# Weighing nanobody substitutions against a HEAT repeat protein

The target is a HEAT repeat domain-containing protein from Cyanobacteriota.

Target sequence: MSFLHLDEYLNKEFSPDNWSDSAVIYALELVQKLTPADWDELKSCWRERPQEWQYRCAEIISDGDSQQAIPLLLEMLETPDDELTLTAADSLRSIEAAKQNLYLNPDVLKRLQVLSQSSSIAQIIVNELLKKLPVRL

Starting nanobody, numbered sequentially along the chain: EVQLVESGGGLVQAGGSLRLSCAASGFTVSHSGMGWYRQAPGKQRVVVASIFPPGNTLYPDSVKGRFTISRDNAKNTVYLQMNSLKPEDTAVYYCAKLGLLLARAPDHWGQGTQVTVSS

Co-folded model of the target and the binder:
């Protein structure tokens, strides 16, 4: 029930101002109410949702259960969509519990480094995420 | 119509402090990504602070711990508190409205305010 409500809500047509004004706040509240079964549904379907749905999802799940959100955000880092990758990186860097055992495959690391060149904000997001990774030798 | 008006720049000695203000109109600052950027002579414009709708912030290492972005929703205003200023901080400082999530690069800029830090 909570998953279906969130899914339908993220799929609504929002203008940029409508999303910013109130829609994102309510979406954050819905994320707080997701059960483990709801998270399983979310993880099973997100790739098939429209791009705008995916960006909204990546933005808001950082406020949810971190043990559920971190694996999903890691999957989102692996997509070819630069905007989804950057949004997922921003959400991951903001999650305090992401300090541990955050493994990124080499292709994702390379892509993040390239993406960090696209803007000074992207550079900060990627650099802060990379600081959370275990030391690699 | 989006408008951003910066103020609070000036001349200050190294080690000093300044507080920049950005009065925004045409949108709600708490519902948008907002940033402070600076452009030193001969250099590209770069971010020095950002704040996003949930309230999370970003800073490059060069200013972290010295600069603080904040907002006052009642005044629809964004601030940059700059402490422990260095000559390297000398630049024109711009307030920026970040666009949709995809366009974290700014889509609107203020006119800029000069900050000069003397040694």

Every structure here is modeled, and every verdict on binding is a prediction drawn from those models, not a measurement.

## Trial 1

What happens with Thr28Lys + Leu58Val + Leu98Ile, one substitution in each of the binder's three CDR loops? The starting design has no reliable pose, so the old residues have no assignable contacts.

Prediction: The variant ranks worse, and the start remains the working design. The pose is still uncertain, leaving no contacts to explain the result.

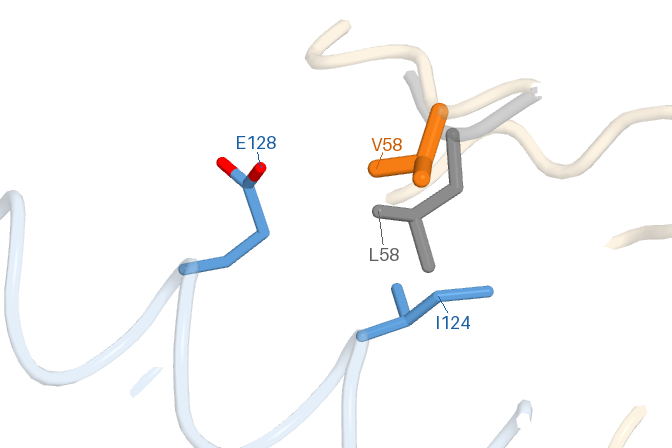
Leu58Val near target Ile124 and Glu128, with the old binder laid onto the new pose, the old side chain gray, the new one orange and target residues blue. Dashes in these pictures mark polar contacts in a single prediction; some don't hold up in repeat predictions, and the text doesn't count them.

## Trial 2

How does CDR3 respond to two aromatic rings, Leu100Trp + Leu102His? Neither leucine has a known partner on the target.

Prediction: The ranking is about level, and the working design stays. With neither version reliably placed, this says little about what these positions prefer.

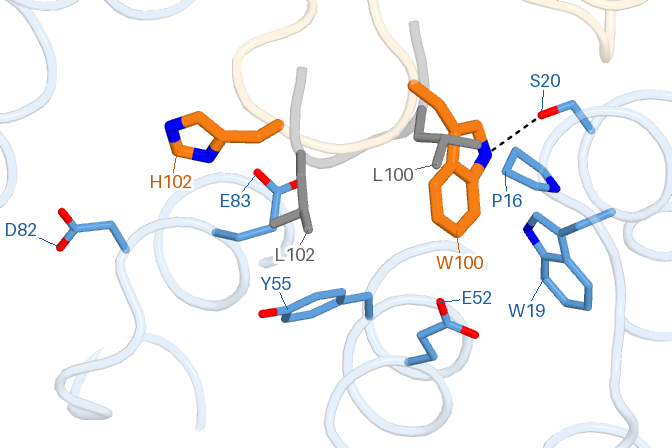
Leu100Trp + Leu102His, with target residues including Pro16, Trp19, Tyr55 and Glu83.

## Trial 3

What about His31Ser + Ser32Tyr + Leu101Met, two substitutions in CDR1 and one in CDR3? Again, the old residues have no dependable contacts.

Prediction: The predicted effect is positive, and this becomes the working design. A defined pose emerges, with binder Ser31 resting against target Asp17, hydrogen bonding to Asp21 and making a backbone hydrogen bond with Ser20. Binder Tyr32 lies against target Pro16 and Asp17 and hydrogen bonds to the latter, while binder Met101 meets target Tyr55 and Glu83. Tyrosine plausibly suits a proline beside an acid by offering both a ring and a hydrogen bond donor, but the three contributions cannot be separated.

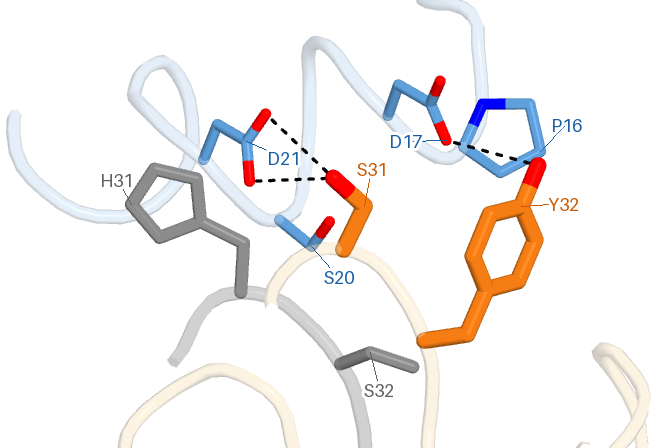
His31Ser + Ser32Tyr beside target Pro16, Asp17, Ser20 and Asp21.

## Trial 4

Where does Ser31His + Arg104Ser lead? Binder Ser31 contacts target Asp17, Ser20 and Asp21, whereas Arg104 in CDR3 has no lasting partner.

Prediction: Predicted affinity rises sharply, and both substitutions are carried forward. His31 lies against all three target residues, hydrogen bonds to Asp17 and keeps the backbone bond with Ser20. Its ring may cover this acidic patch more fully than serine does, although removing the arginine could matter in ways the contacts do not show.

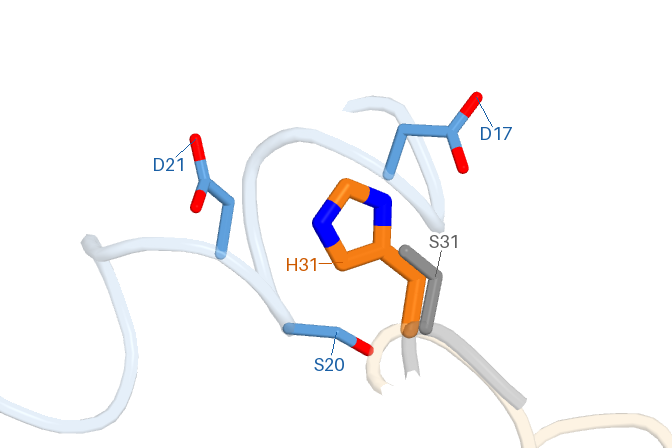
Ser31His with target Asp17, Ser20 and Asp21.

## Trial 5

What do two prolines, Leu100Pro + Leu102Pro, do to CDR3? Binder Leu100 sits against target Pro16. Binder Leu102 meets target Leu86, Asp90 and Ile125 and forms a backbone hydrogen bond with Glu83.

Prediction: The pair ranks far worse. Pro100 only grazes target Ser20, and although Pro102 still meets target Asp90 and Ile125, both it and binder Ala103 lose their backbone bonds to target Glu83. Proline lacks an amide hydrogen and restricts the backbone, which probably disrupts this arrangement.

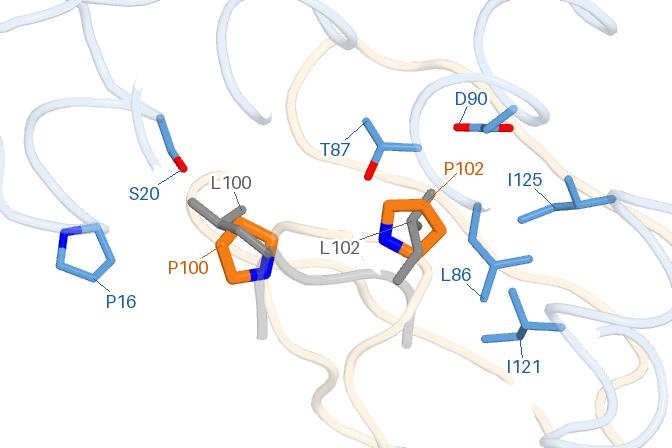
Leu100Pro + Leu102Pro among target residues including Pro16, Ser20, Asp90 and Ile125.

## Trial 6

Which way does Thr57Ser, the removal of one methyl group in CDR2, move the design? The threonine only brushes target Arg93.

Prediction: Predicted affinity falls. Serine makes the same marginal contact, so the interface offers no clear explanation.

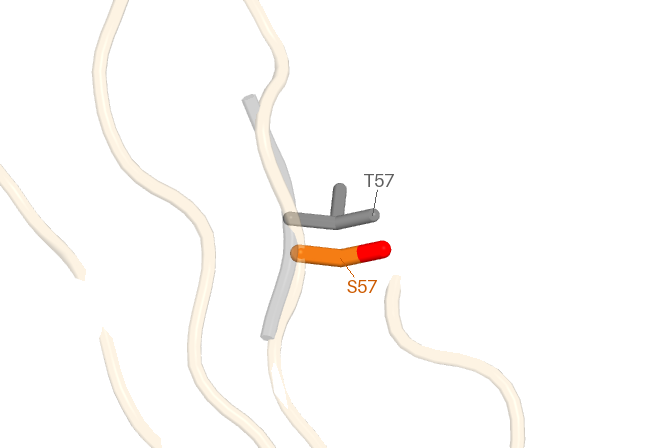
Thr57Ser, with no target residue near enough to draw.

## Trial 7

What follows from Ala103His in CDR3? The alanine nestles against target Glu83 and makes a backbone hydrogen bond with it.

Prediction: The predicted effect is negative. Histidine hardly reaches Glu83, the bond disappears, and in a shifted pose binder Leu58 leaves target Arg93. A small side chain may be what lets the loop approach the glutamate closely.

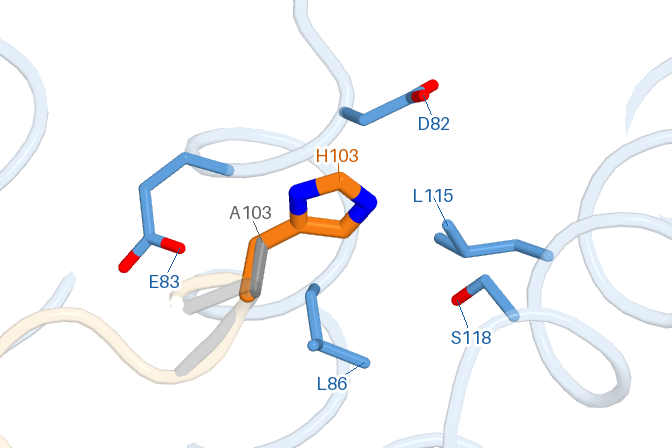
Ala103His near target Asp82, Glu83, Leu86, Leu115 and Ser118.

## Trial 8

How does the polar substitution Leu100Gln fare? This CDR3 leucine rests on target Pro16.

Prediction: It ranks worse. Glutamine still meets Pro16, and binder His31 and Asn56 gain hydrogen bonds to target Asp21 and Asp90, respectively. However, binder Tyr32 loses its Pro16 contact and its bond to target Asp17, and His31 loses its backbone bond with target Ser20. Leucine may help seat neighboring CDR1.

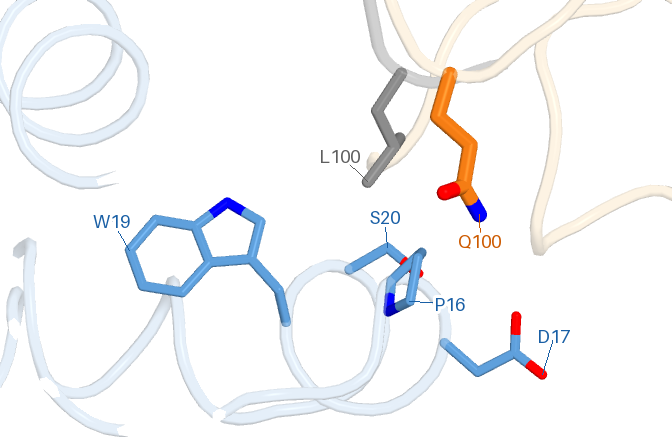
Leu100Gln beside target Pro16, Asp17, Trp19 and Ser20.

## Trial 9

What should we expect of Tyr59Trp + Leu102Arg? Tyr59 in CDR2 skims target Ile124 and Glu128, while binder Leu102 touches target Leu86, Asp90 and Ile125 and has a backbone bond with Glu83.

Prediction: Predicted affinity falls steeply. Trp59 remains peripheral, yet Arg102 forms salt bridges with target Glu83 and Asp90 and adds a backbone bond with Ser119. Binder Ala103 stops packing against Glu83. Burying a charge beside hydrophobic residues may cost more than the bridges return, though the tryptophan could share the blame.

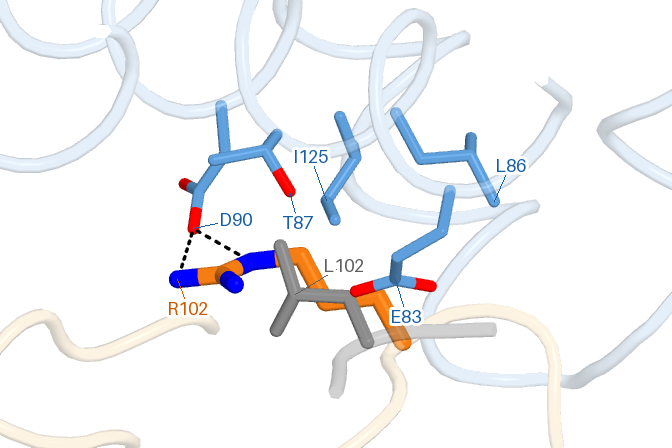
Leu102Arg among target Glu83, Leu86, Thr87, Asp90 and Ile125.

## Trial 10

What comes of Leu58Tyr in CDR2? The leucine lies against target Arg93, Ile124 and Ile125.

Prediction: This variant ranks far worse. The binder adopts a different pose, with Tyr58 only grazing target Asp17 and Asp21. The isoleucine patch probably accommodates an aliphatic side chain more readily than a long ring with a polar tip.

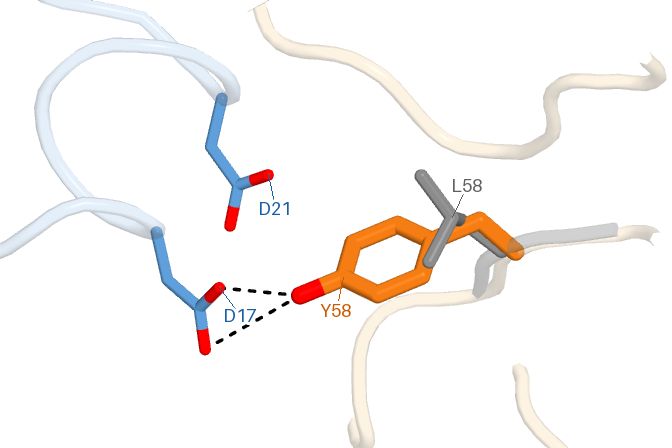
Leu58Tyr near target Asp17 and Asp21, with the old binder laid onto the new pose.

## Trial 11

How does Tyr32His + Leu102Ala + Ala103Phe compare? Binder Tyr32 contacts target Pro16 and Asp17, and binder Leu102 covers target Leu86, Asp90 and Ile125. Both CDR3 residues have backbone bonds with target Glu83.

Prediction: The predicted effect is strongly negative. His32 keeps a hydrogen bond to Asp17 but loses the packing, and Ala102 scarcely reaches the target. Phe103 takes over the leucine's patch and makes a backbone bond with target Ser119, but both Glu83 bonds are gone. Refilling the patch apparently cannot offset the combined losses.

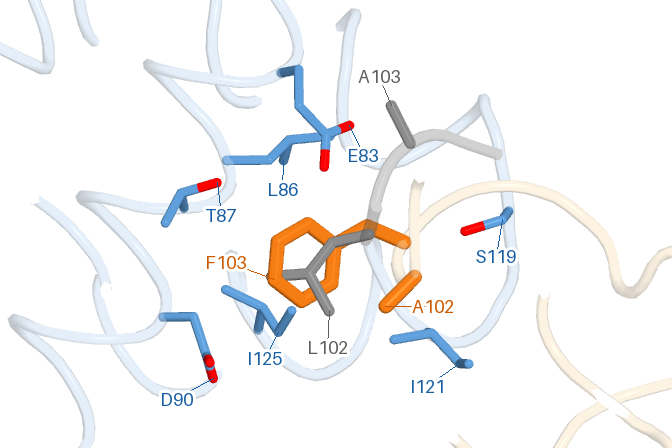
Leu102Ala + Ala103Phe with target residues including Glu83, Leu86, Asp90, Ser119 and Ile125.

## Trial 12

Where does Tyr32Val + Phe52Tyr + Leu100Val land? Binder Tyr32 and Leu100 share target Pro16, Tyr32 also bonds to target Asp17, and Phe52 in CDR2 lightly touches target Ile121.

Prediction: It ranks far worse than the working design. Tyr52 settles against Ile121 and Val100 keeps Pro16, but Val32 has no stable contact. Losing the ring and hydroxyl at binder position 32 is a plausible cause, though this trial does not isolate it.

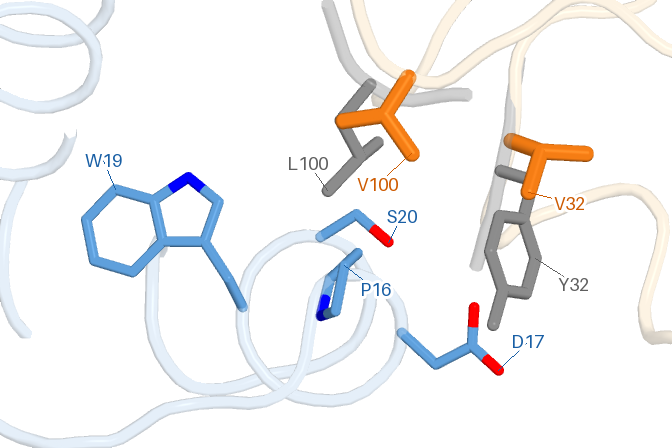
Tyr32Val + Leu100Val beside target Pro16, Asp17, Trp19 and Ser20.

## Trial 13

What is the effect of Tyr59Lys + Leu100Phe + Ala103Lys? The old binder residues respectively skim target Ile124 and Glu128, rest on Pro16, and hold Glu83 through packing and a backbone bond.

Prediction: There is a large fall in predicted affinity. In a different pose, Lys103 forms a salt bridge with target Glu83, Phe100 moves to target Leu28 and Glu59, and Lys59 finds no consistent partner. The new charge pair seems a poor exchange for the previous fit, but no single substitution can be blamed.

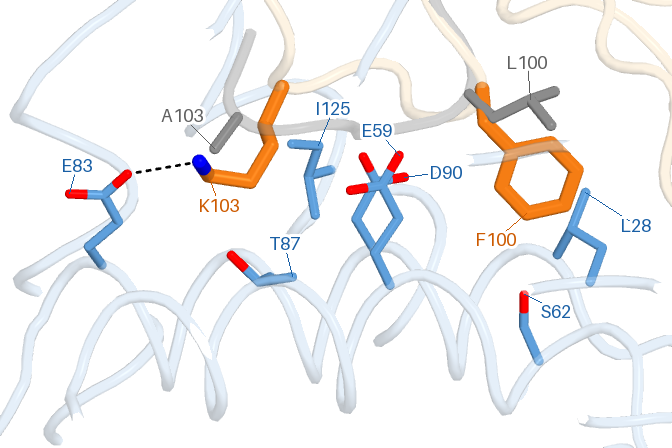
Leu100Phe + Ala103Lys near target residues including Leu28, Glu59 and Glu83, with the old binder laid onto the new pose.

## Trial 14

What does Pro54Arg do in CDR2? The proline makes no lasting contact with the target.

Prediction: The variant ranks far better and becomes the working design. Arg54 lies against target Leu28 and forms salt bridges with Glu59 and Asp63. Its long, positively tipped side chain likely recruits an acidic patch that proline cannot reach. In CDR3, Leu102 trades packing on target Asp90 for Glu83 and gains a backbone bond with target Ser119, while binder Ala103 loses its Glu83 packing.

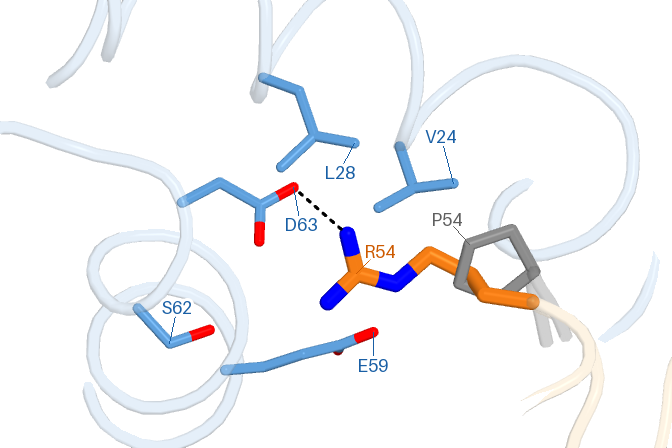
Pro54Arg with target Val24, Leu28, Glu59, Ser62 and Asp63.

## Trial 15

How does CDR1 respond to Tyr32Pro? The tyrosine covers target Pro16 and Asp17 and hydrogen bonds to the aspartate.

Prediction: Predicted affinity falls a long way. Pro32 has no steady partner, and binder His31 loses its backbone bond with target Ser20 while gaining a bond to Asp21. Like histidine and valine in earlier combinations, proline fails to reproduce the tyrosine's packing, suggesting that this packing matters.

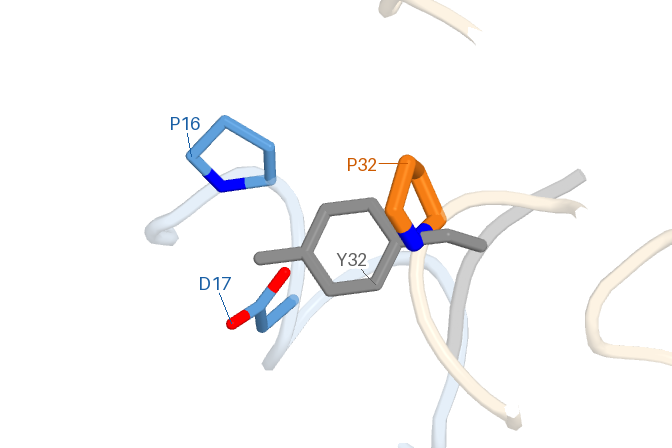
Tyr32Pro beside target Pro16 and Asp17.

## Trial 16

What happens with Leu102Trp in CDR3? The leucine now touches target Glu83, Leu86 and Ile125, with backbone bonds to Glu83 and Ser119.

Prediction: The predicted effect is negative and large. Tryptophan spreads across target Leu86, Thr87, Asp90, Ile121 and Ile125 but loses both backbone bonds. Binder Ala103 picks up a bond to target Ser119, while binder Tyr32 loses target Pro16 and its bond to Asp17. The bulky ring probably disturbs the seating of both loops.

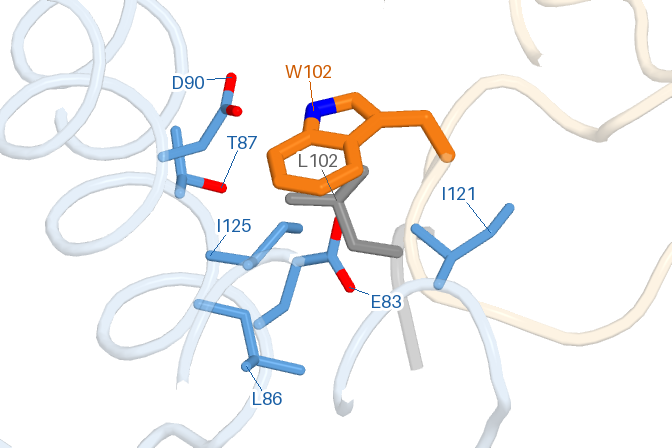
Leu102Trp among target Glu83, Leu86, Thr87, Asp90, Ile121 and Ile125.

## What the target wants from a binder

The best design overall carries Ser32Tyr + Pro54Arg + Leu101Met + Arg104Ser. It ranks far better than the start and has a confidently predicted interface.

Final sequence: EVQLVESGGGLVQAGGSLRLSCAASGFTVSHYGMGWYRQAPGKQRVVVASIFPRGNTLYPDSVKGRFTISRDNAKNTVYLQMNSLKPEDTAVYYCAKLGLMLASAPDHWGQGTQVTVSS

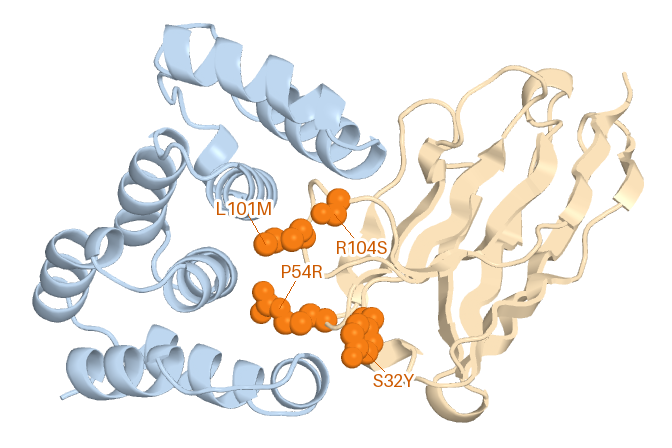
The final complex, with the target pale blue, the binder pale orange and side chains that differ from the start as orange spheres.

The predictions favor His31 and Tyr32 in CDR1, rings that both pack and hydrogen bond along the target helix from Pro16 to Asp21. In CDR2 they favor a long cation, Arg54, facing target Glu59 and Asp63, and aliphatic Leu58 against target Arg93, Ile124 and Ile125. Binder Thr57 is preferred to serine for unclear reasons.

In CDR3, the favored pattern is hydrophobic Leu100, Met101 and Leu102 followed by small Ala103, preserving backbone bonds with target Glu83 and Ser119. Binder Met101 and Ser104 are never tested alone, so their individual value is uncertain. The modeled framework also takes part: binder Val47 and Pro60 meet the target helix from Ser120 to Ile124, and binder Asp61 and Lys64 pair with target Lys131 and Glu128.

The predictions disfavor replacing binder Tyr32, putting prolines at 100 and 102 together, making 100 polar, or enlarging 58, 102 or 103. They favor adding a complementary charge at an unused position while preserving the backbone bonds and close packing already in place.